# Side-chain edits in a minibinder against a Bacteroidota WG repeat protein

The starting design is a 65-residue minibinder that lays two helices against a WG repeat protein from Bacteroidota.

Target sequence: MKVKILIYLCLFVLTSNSLYAQYSYTMVNDSAGIYLTFEDFEAGKLTNGFKPYQKNYSLWPQGFFKNKDIELKTPDTSVIYRRSDIWGYTDHKGRLIRVFNDKHYKVLCDKGLIIYIIYSPTRTSYHFSKTLNDPINRLTKNNLAAIYIDNPDLLQRINSIKKKHWLTWDVKKESYFINELFLE

Starting binder: DKFKEFIELFNFNFMPDIQVMLYLISAIENTEKDDEDYDRYSETLEQRTKDFIQDFARFEYEQSQ

Here is the predicted structure of the unmutated complex.
């Protein structure tokens, strides 16, 4: 085997012990494929479904920055799905991605408040929506205040937690601390 | 033979992610610590490492089936 593959395995070993508590923060599905509409997502209806990590299958955004249309490659075909034509997809690694406003959002948690991370190799930003069919906004104090203006007690509880702690993962509840405020 | 196929599948599914993480490591090394880009690259690398660990655990599970 090549030295490059050994280097990759060594990097995995060096990082896994420090990050094991983060293992379950991403929503993962048993099947990869396209959700053409939100109704299809709710029904569990995948278009062109396949098993995650199936040999010679890939499903993810085109380009290095992963900010273009979605390409499904199979042994026999290649299909391009326009970002404007679908609700979202589960990629070939089993990760749930919602498409909104031509951007790809990986779903991290759906308990009470939907938490997303932007799909970008060079940036990290967190986003939210009320539901998986509501508009996505950047996860900021101002955006939460605007969207939840009718619930001042909730906003007070959010403000009592420093922003750096909003996305602390609660292993027992399988959610972020901020999510727990929305389940009351 | 199973090992060779495992490494080929790993490379197919994870080489792009590893290239991104190597890019970020190099970018961090070439950026001054007081530059706002240093913090941006470091935060992104931390997140990509978390993603890789989760993705690899799923990959191992799928290969064991």
């Amino acid at each position: 085997m090549k030295v490059k593959i050994l280097i990759y395995l060594c990097l995995f070993v060096l990082t896994s012990n420090s990050l094991y508590a983060q293992y379950s923060y991403t929503m993962v599905n048993d099947s990869a494929g396209i959700y053409l509409t939100f109704e299809d997502f709710e029904a569990g209806k995948l278009t062109n479904g396949f098993k995650p990590y199936q040999k010679n299958y890939s499903l993810w955004p085109q380009g290095f920055f992963k900010n273009k249309d979605i390409e499904l490659k199979t042994p026999d075909t290649s299909v391009i799905y326009r970002r404007s034509d679908i609700w979202g997809y589960t990629d070939h690694k089993g990760r749930l991605i919602r498409v909104f406003n031509d951007k790809h959002y990986k779903v991290l948690c759906d308990k009470g408040l939907i938490i997303y991370i932007i799909y970008s190799p060079t940036r990290t930003s967190y986003h939210f929506s009320k539901t998986l069919n509501d508009p996505i906004n950047r996860l900021t104090k101002n955006n939460l205040a605007a969207i939840y203006i009718d619930n001042p007690d909730l906003l007070q509880r959010i403000n009592s937690i420093k922003k750096k702690h909003w996305l602390t993962w609660d292993v027992k509840k399988e959610s972020y601390f901020i999510n727990e405020l929305f389940l009351e | 033979d199973k090992f060779k196929e495992f490494i080929e599948l790993f490379n197919f599914n994870f080489m792009p992610d590893i290239q991104v993480m190597l890019y970020l490591i190099s970018a961090i090394e070439n950026t001054e610590k007081d530059d706002e880009d240093y913090d941006r690259y470091s935060e992104t690398l931390e997140q990509r490492t978390k993603d890789f660990i989760q993705d690899f655990a799923r990959f191992e599970y799928e290969q064991s089936q």

Every structure and binding outcome here comes from prediction, not measurement.

On binder helix 1, N13 and F14 rest against target loop residue Y53, and D17 pairs with target K93. On helix 2, T44 and R48 hydrogen-bond to the target backbone at T122 and S120. Farther along, binder D51 and D55 form salt bridges with target K106 and R95, while binder R58 and F59 also gather around target Y53. Each trial edits the baseline, meaning the best design so far.

## 1. E62->M

If E62->M is made, predicted binding is comparable. Near the end of helix 2, glutamate's salt bridge with target K51 gives way to methionine packing against target P52 and Y53. Binder R58 leaves those two residues and pairs with target D30. The exchanges seem to cancel, and the baseline stays.

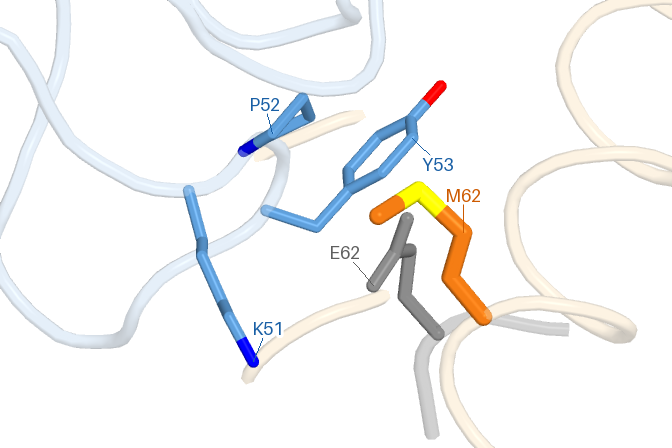
E62->M, with the old side chain in gray, the new one in orange, and target K51, P52 and Y53 in blue. These views use one predicted model apiece and draw its polar contacts as dashes; the text goes by what most predictions agree on, which may be fewer bonds.

## 2. F14->E + R58->L

F14->E + R58->L is predicted to strongly disfavor complex formation. In the baseline, F14 on helix 1 and R58 on helix 2 both lean on target Y53, and R58 hydrogen-bonds to the target N29 backbone. The edited binder cannot be placed reliably. Swapping an aromatic ring for a charge could hurt, as could losing arginine's hydrogen bond, but the effects are not separable. Neither edit is kept.

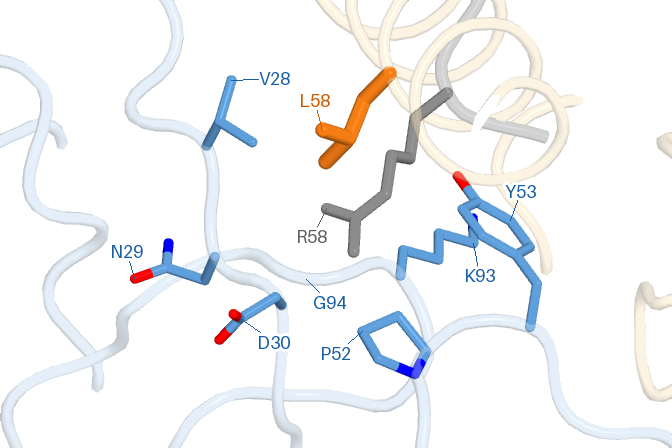
R58->L with target residues including N29, D30, P52 and Y53.

## 3. N13->V

The binder with N13->V is expected to match the baseline. On helix 1, valine keeps the contact with target Y53 and replaces a backbone hydrogen bond involving target K93 with packing, which binder F14 joins. Nonpolar contact appears to compensate, and N13 stays.

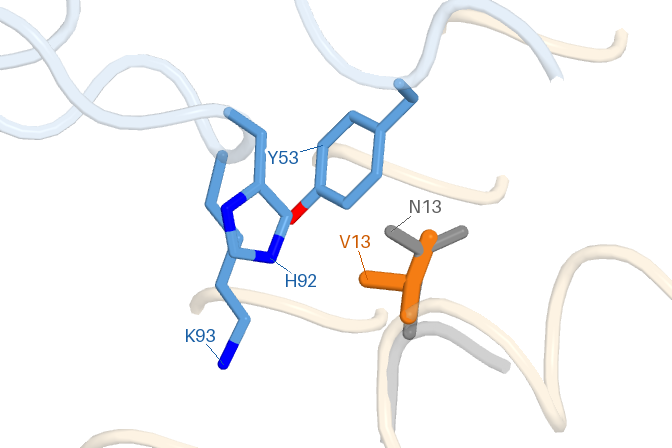
N13->V beside target Y53, H92 and K93.

## 4. T44->L

With T44->L, binding is predicted to be poorer. This helix 2 threonine fits against target T122 and R123 and hydrogen-bonds to the T122 backbone. The variant has no dependable bound model, but leucine is larger and lacks a hydroxyl, so it plausibly suits this loop less well. T44 stays.

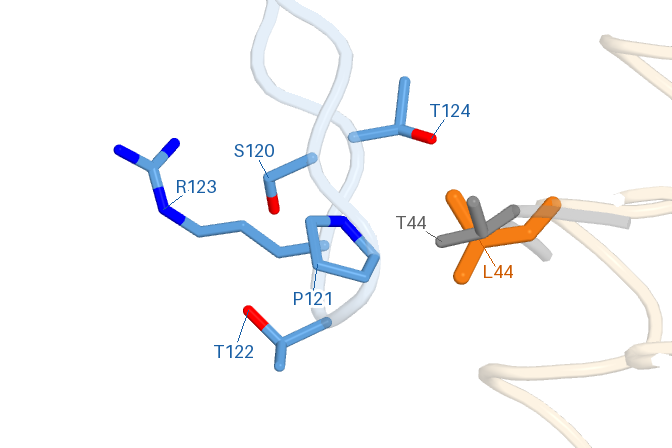
T44->L alongside target S120 through T124.

## 5. L9->K

L9->K likely leaves modelled complex formation unaffected. Either helix 1 side chain lies against target K55, lysine perhaps using its hydrocarbon stem. The binder shifts, bringing its F12, I53 and F56 against target N56, F12 and V13, respectively. These contacts bring no net benefit, and the baseline holds.

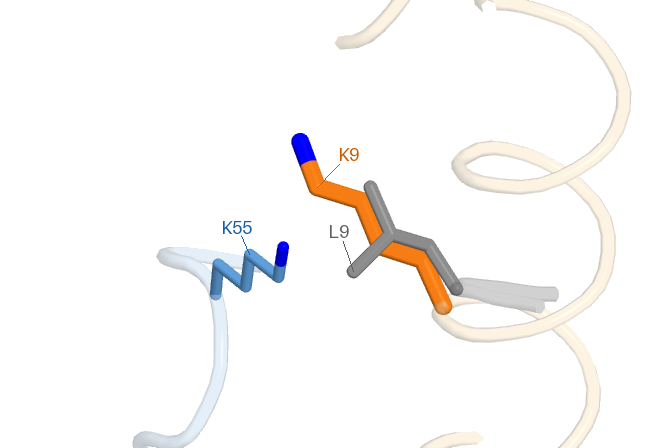
L9->K next to target K55.

## 6. F3->E + Y23->N

The binder with F3->E + Y23->N underperforms the baseline in prediction. On helix 1, F3 has no persistent target contact and Y23 only grazes target T122. The variant's placement is uncertain, and the contacts do not explain the decline. One or both rings may support the binder's own fold. Both edits are dropped.

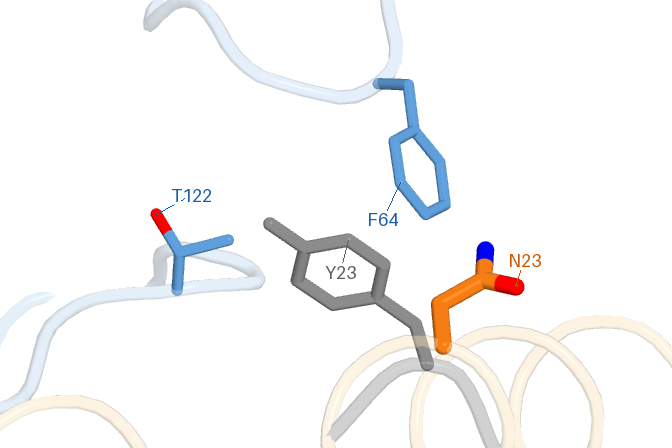
Y23->N with target F64 and T122.

## 7. Q47->A

If Q47->A is made, binding is expected to be better. Glutamine on helix 2 touches target I117 and hydrogen-bonds to target Y126, whereas alanine just brushes target I117 and T124. Elsewhere, binder R40 and Y41 engage target T122, and binder N13 gains a hydrogen bond to target H92. A smaller side chain may let the helix settle more favorably, outweighing the lost bond. Q47->A enters the baseline.

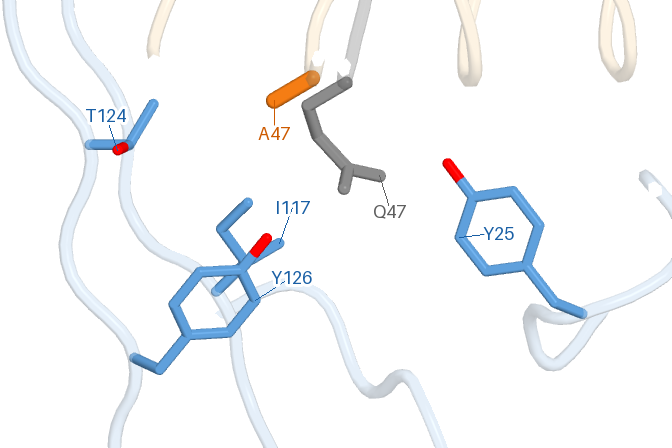
Q47->A among target Y25, I117, T124 and Y126.

## 8. E29->Y

E29->Y is predicted to leave complex formation unaffected. Neither side chain at this helix 1 position holds a contact with the target, so the ring apparently has nothing to add. The edit is not kept.

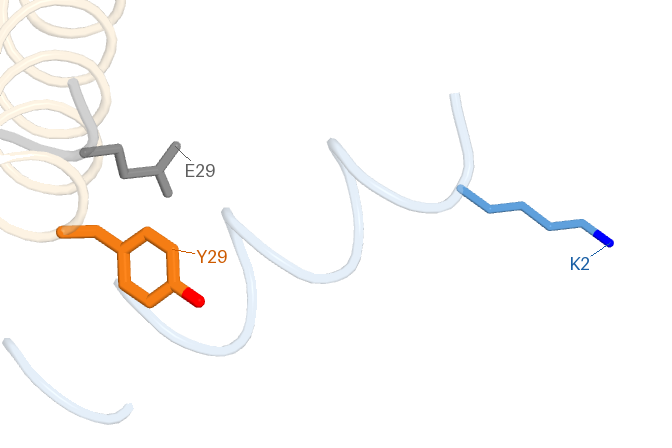
E29->Y with target K2.

## 9. D17->E + D51->E

The binder with D17->E + D51->E is predicted to outbind the baseline. On helix 1, position 17 loses its salt bridge with target K93. On helix 2, E51 keeps the bridge to target K106 and the hydrogen bond to target Y119, while adding a bridge to target R95 and packing against target Y25. Binder Q54 also gains a hydrogen bond to that tyrosine's backbone. Glutamate's longer reach at 51 is a plausible explanation, though no variant isolates it. Both edits carry forward.

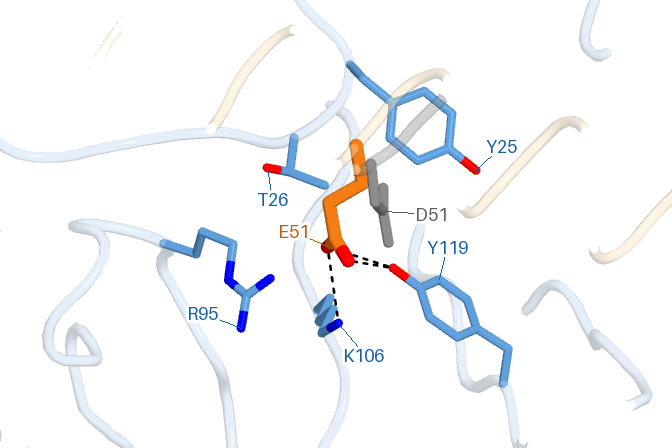
D51->E among target Y25, T26, R95, K106 and Y119.

## 10. A27->L

If A27->L is made, modelled binding is better. On helix 1, alanine has no lasting target contact, while leucine just reaches target T122 and binder Y23 loses its packing there. So light a touch does not explain the gain, although leucine might improve packing within the binder. A27->L joins the baseline.

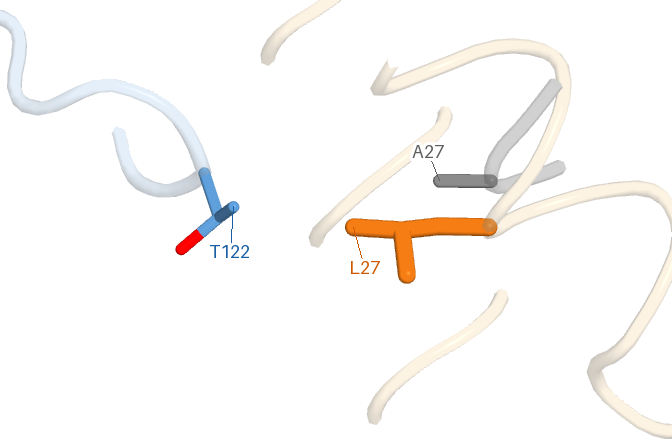
A27->L near target T122.

## 11. F12->M + A57->Y

F12->M + A57->Y is expected to disfavor complex formation. On helix 1, F12 sits against target S58 and W60, contacts that methionine fails to hold. On helix 2, tyrosine meets target Y20, as alanine already does. Binder E5 also leaves target K55. Lost aromatic packing, added bulk or both could be responsible. Neither edit is retained.

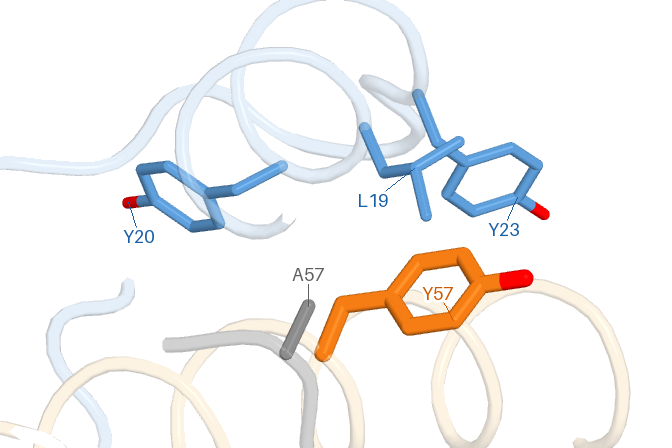
A57->Y beside target L19, Y20 and Y23.

## 12. R40->E + R58->F

The binder with R40->E + R58->F is computed to underperform the baseline. Both sites lie on helix 2. E40 removes a like-charge pairing with target R123, which now forms a salt bridge with binder D37, but gives up hydrogen bonding to target T122. F58 packs against target V28, P52, Y53 and K93, yet cannot make arginine's bonds to the target N29 and D30 backbone. Binder Q54 also loses its bonds to target Y25 and T26. The lost hydrogen bonds may outweigh the better charge match and added packing. Both arginines stay.

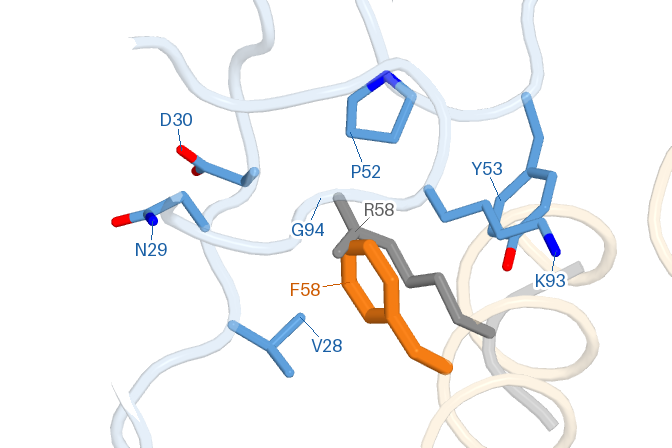
R58->F with target residues including V28, N29, D30, P52, Y53 and K93.

## 13. R48->K

If R48->K is made, predicted binding is far poorer. Lysine preserves the charge and the hydrogen bond from helix 2 to the target S120 backbone, but rests on target P121 instead of Y119. Helix 1 contacts rearrange too: binder P16 replaces binder F12 against target W60, and binder L24 leaves target T122. Arginine's length and flat guanidinium group may provide a fit that charge alone cannot. R48 stays.

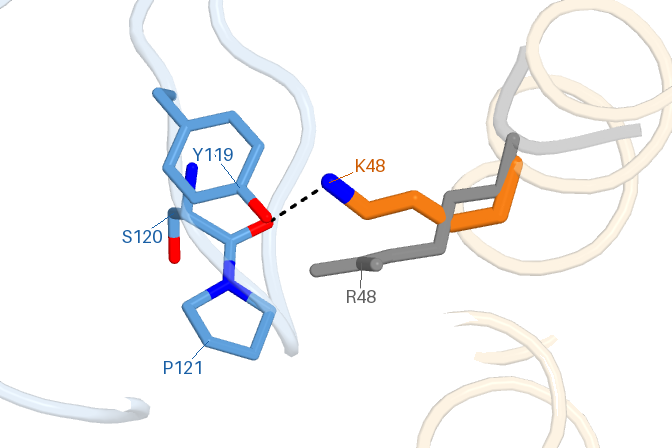
R48->K beside target Y119, S120 and P121.

## 14. S42->K

S42->K likely leaves computed complex formation unchanged. Neither residue at this helix 2 position engages the target consistently, and a new contact between binder Q54 and target S24 makes no evident difference. The baseline holds.

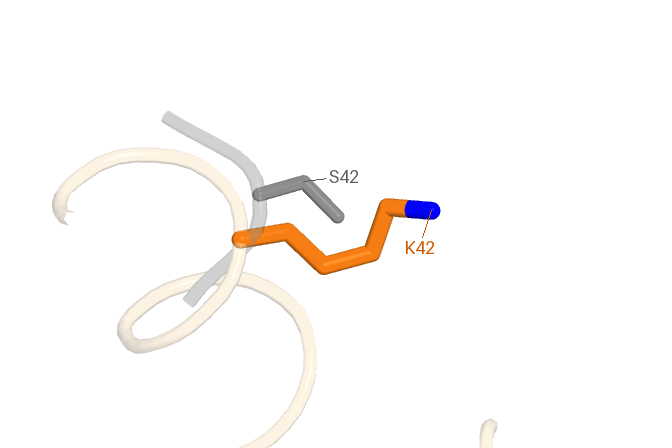
S42->K, with no target residue near enough to draw.

## 15. L22->I

The binder with L22->I is predicted to match the baseline. On helix 1, isoleucine loses leucine's contact with target V3, while binder L9 picks up target K55. The lost contact seems dispensable or offset, and L22 stays.

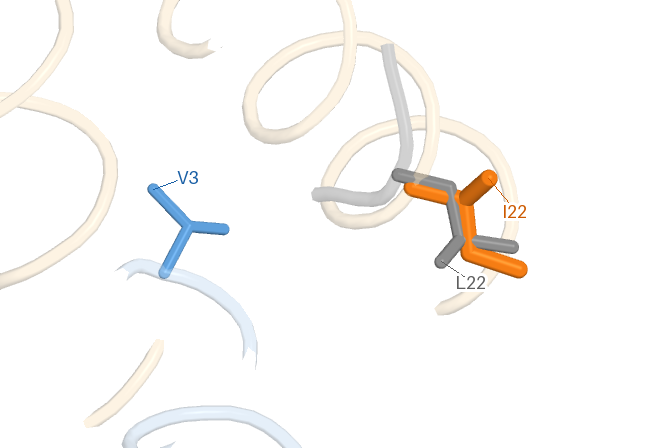
L22->I near target V3.

## The best design and what the target wants

The best design carries D17->E + A27->L + Q47->A + D51->E. It has a confidently modelled interface and is predicted to bind far better than the start.

Final binder: DKFKEFIELFNFNFMPEIQVMLYLISLIENTEKDDEDYDRYSETLEARTKEFIQDFARFEYEQSQ

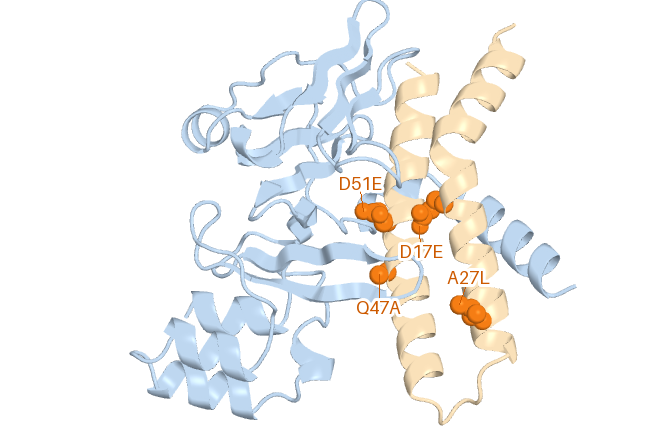
The whole final complex, with the target in pale blue, the binder in pale orange and side chains that differ from the start as orange spheres.

The predictions favor a helix 2 that fits closely along target I117 through T124, with threonine over leucine at binder 44, small alanine over glutamine at 47 and, above all, arginine over lysine at 48. The favored design meets target R95 and K106 with acidic side chains, binder E51 and D55, although E51 is tested only together with E17. On helix 1, leucine is preferred to alanine at 27.

Paired edits suggest, less firmly, keeping aromatic binder F12 against target W60 and binder F14 against target Y53, along with binder F3 and Y23. They also point to arginines at binder 40 and 58 that can hydrogen-bond to the target's loop backbone. Binder positions 9, 13, 22, 29, 42 and 62 tolerate the substitutions tried without gain. The predictions weigh against adding bulk at 44 or 47, trading bonds to the target backbone for hydrophobic contact along helix 2, and treating side chains of equal charge as interchangeable.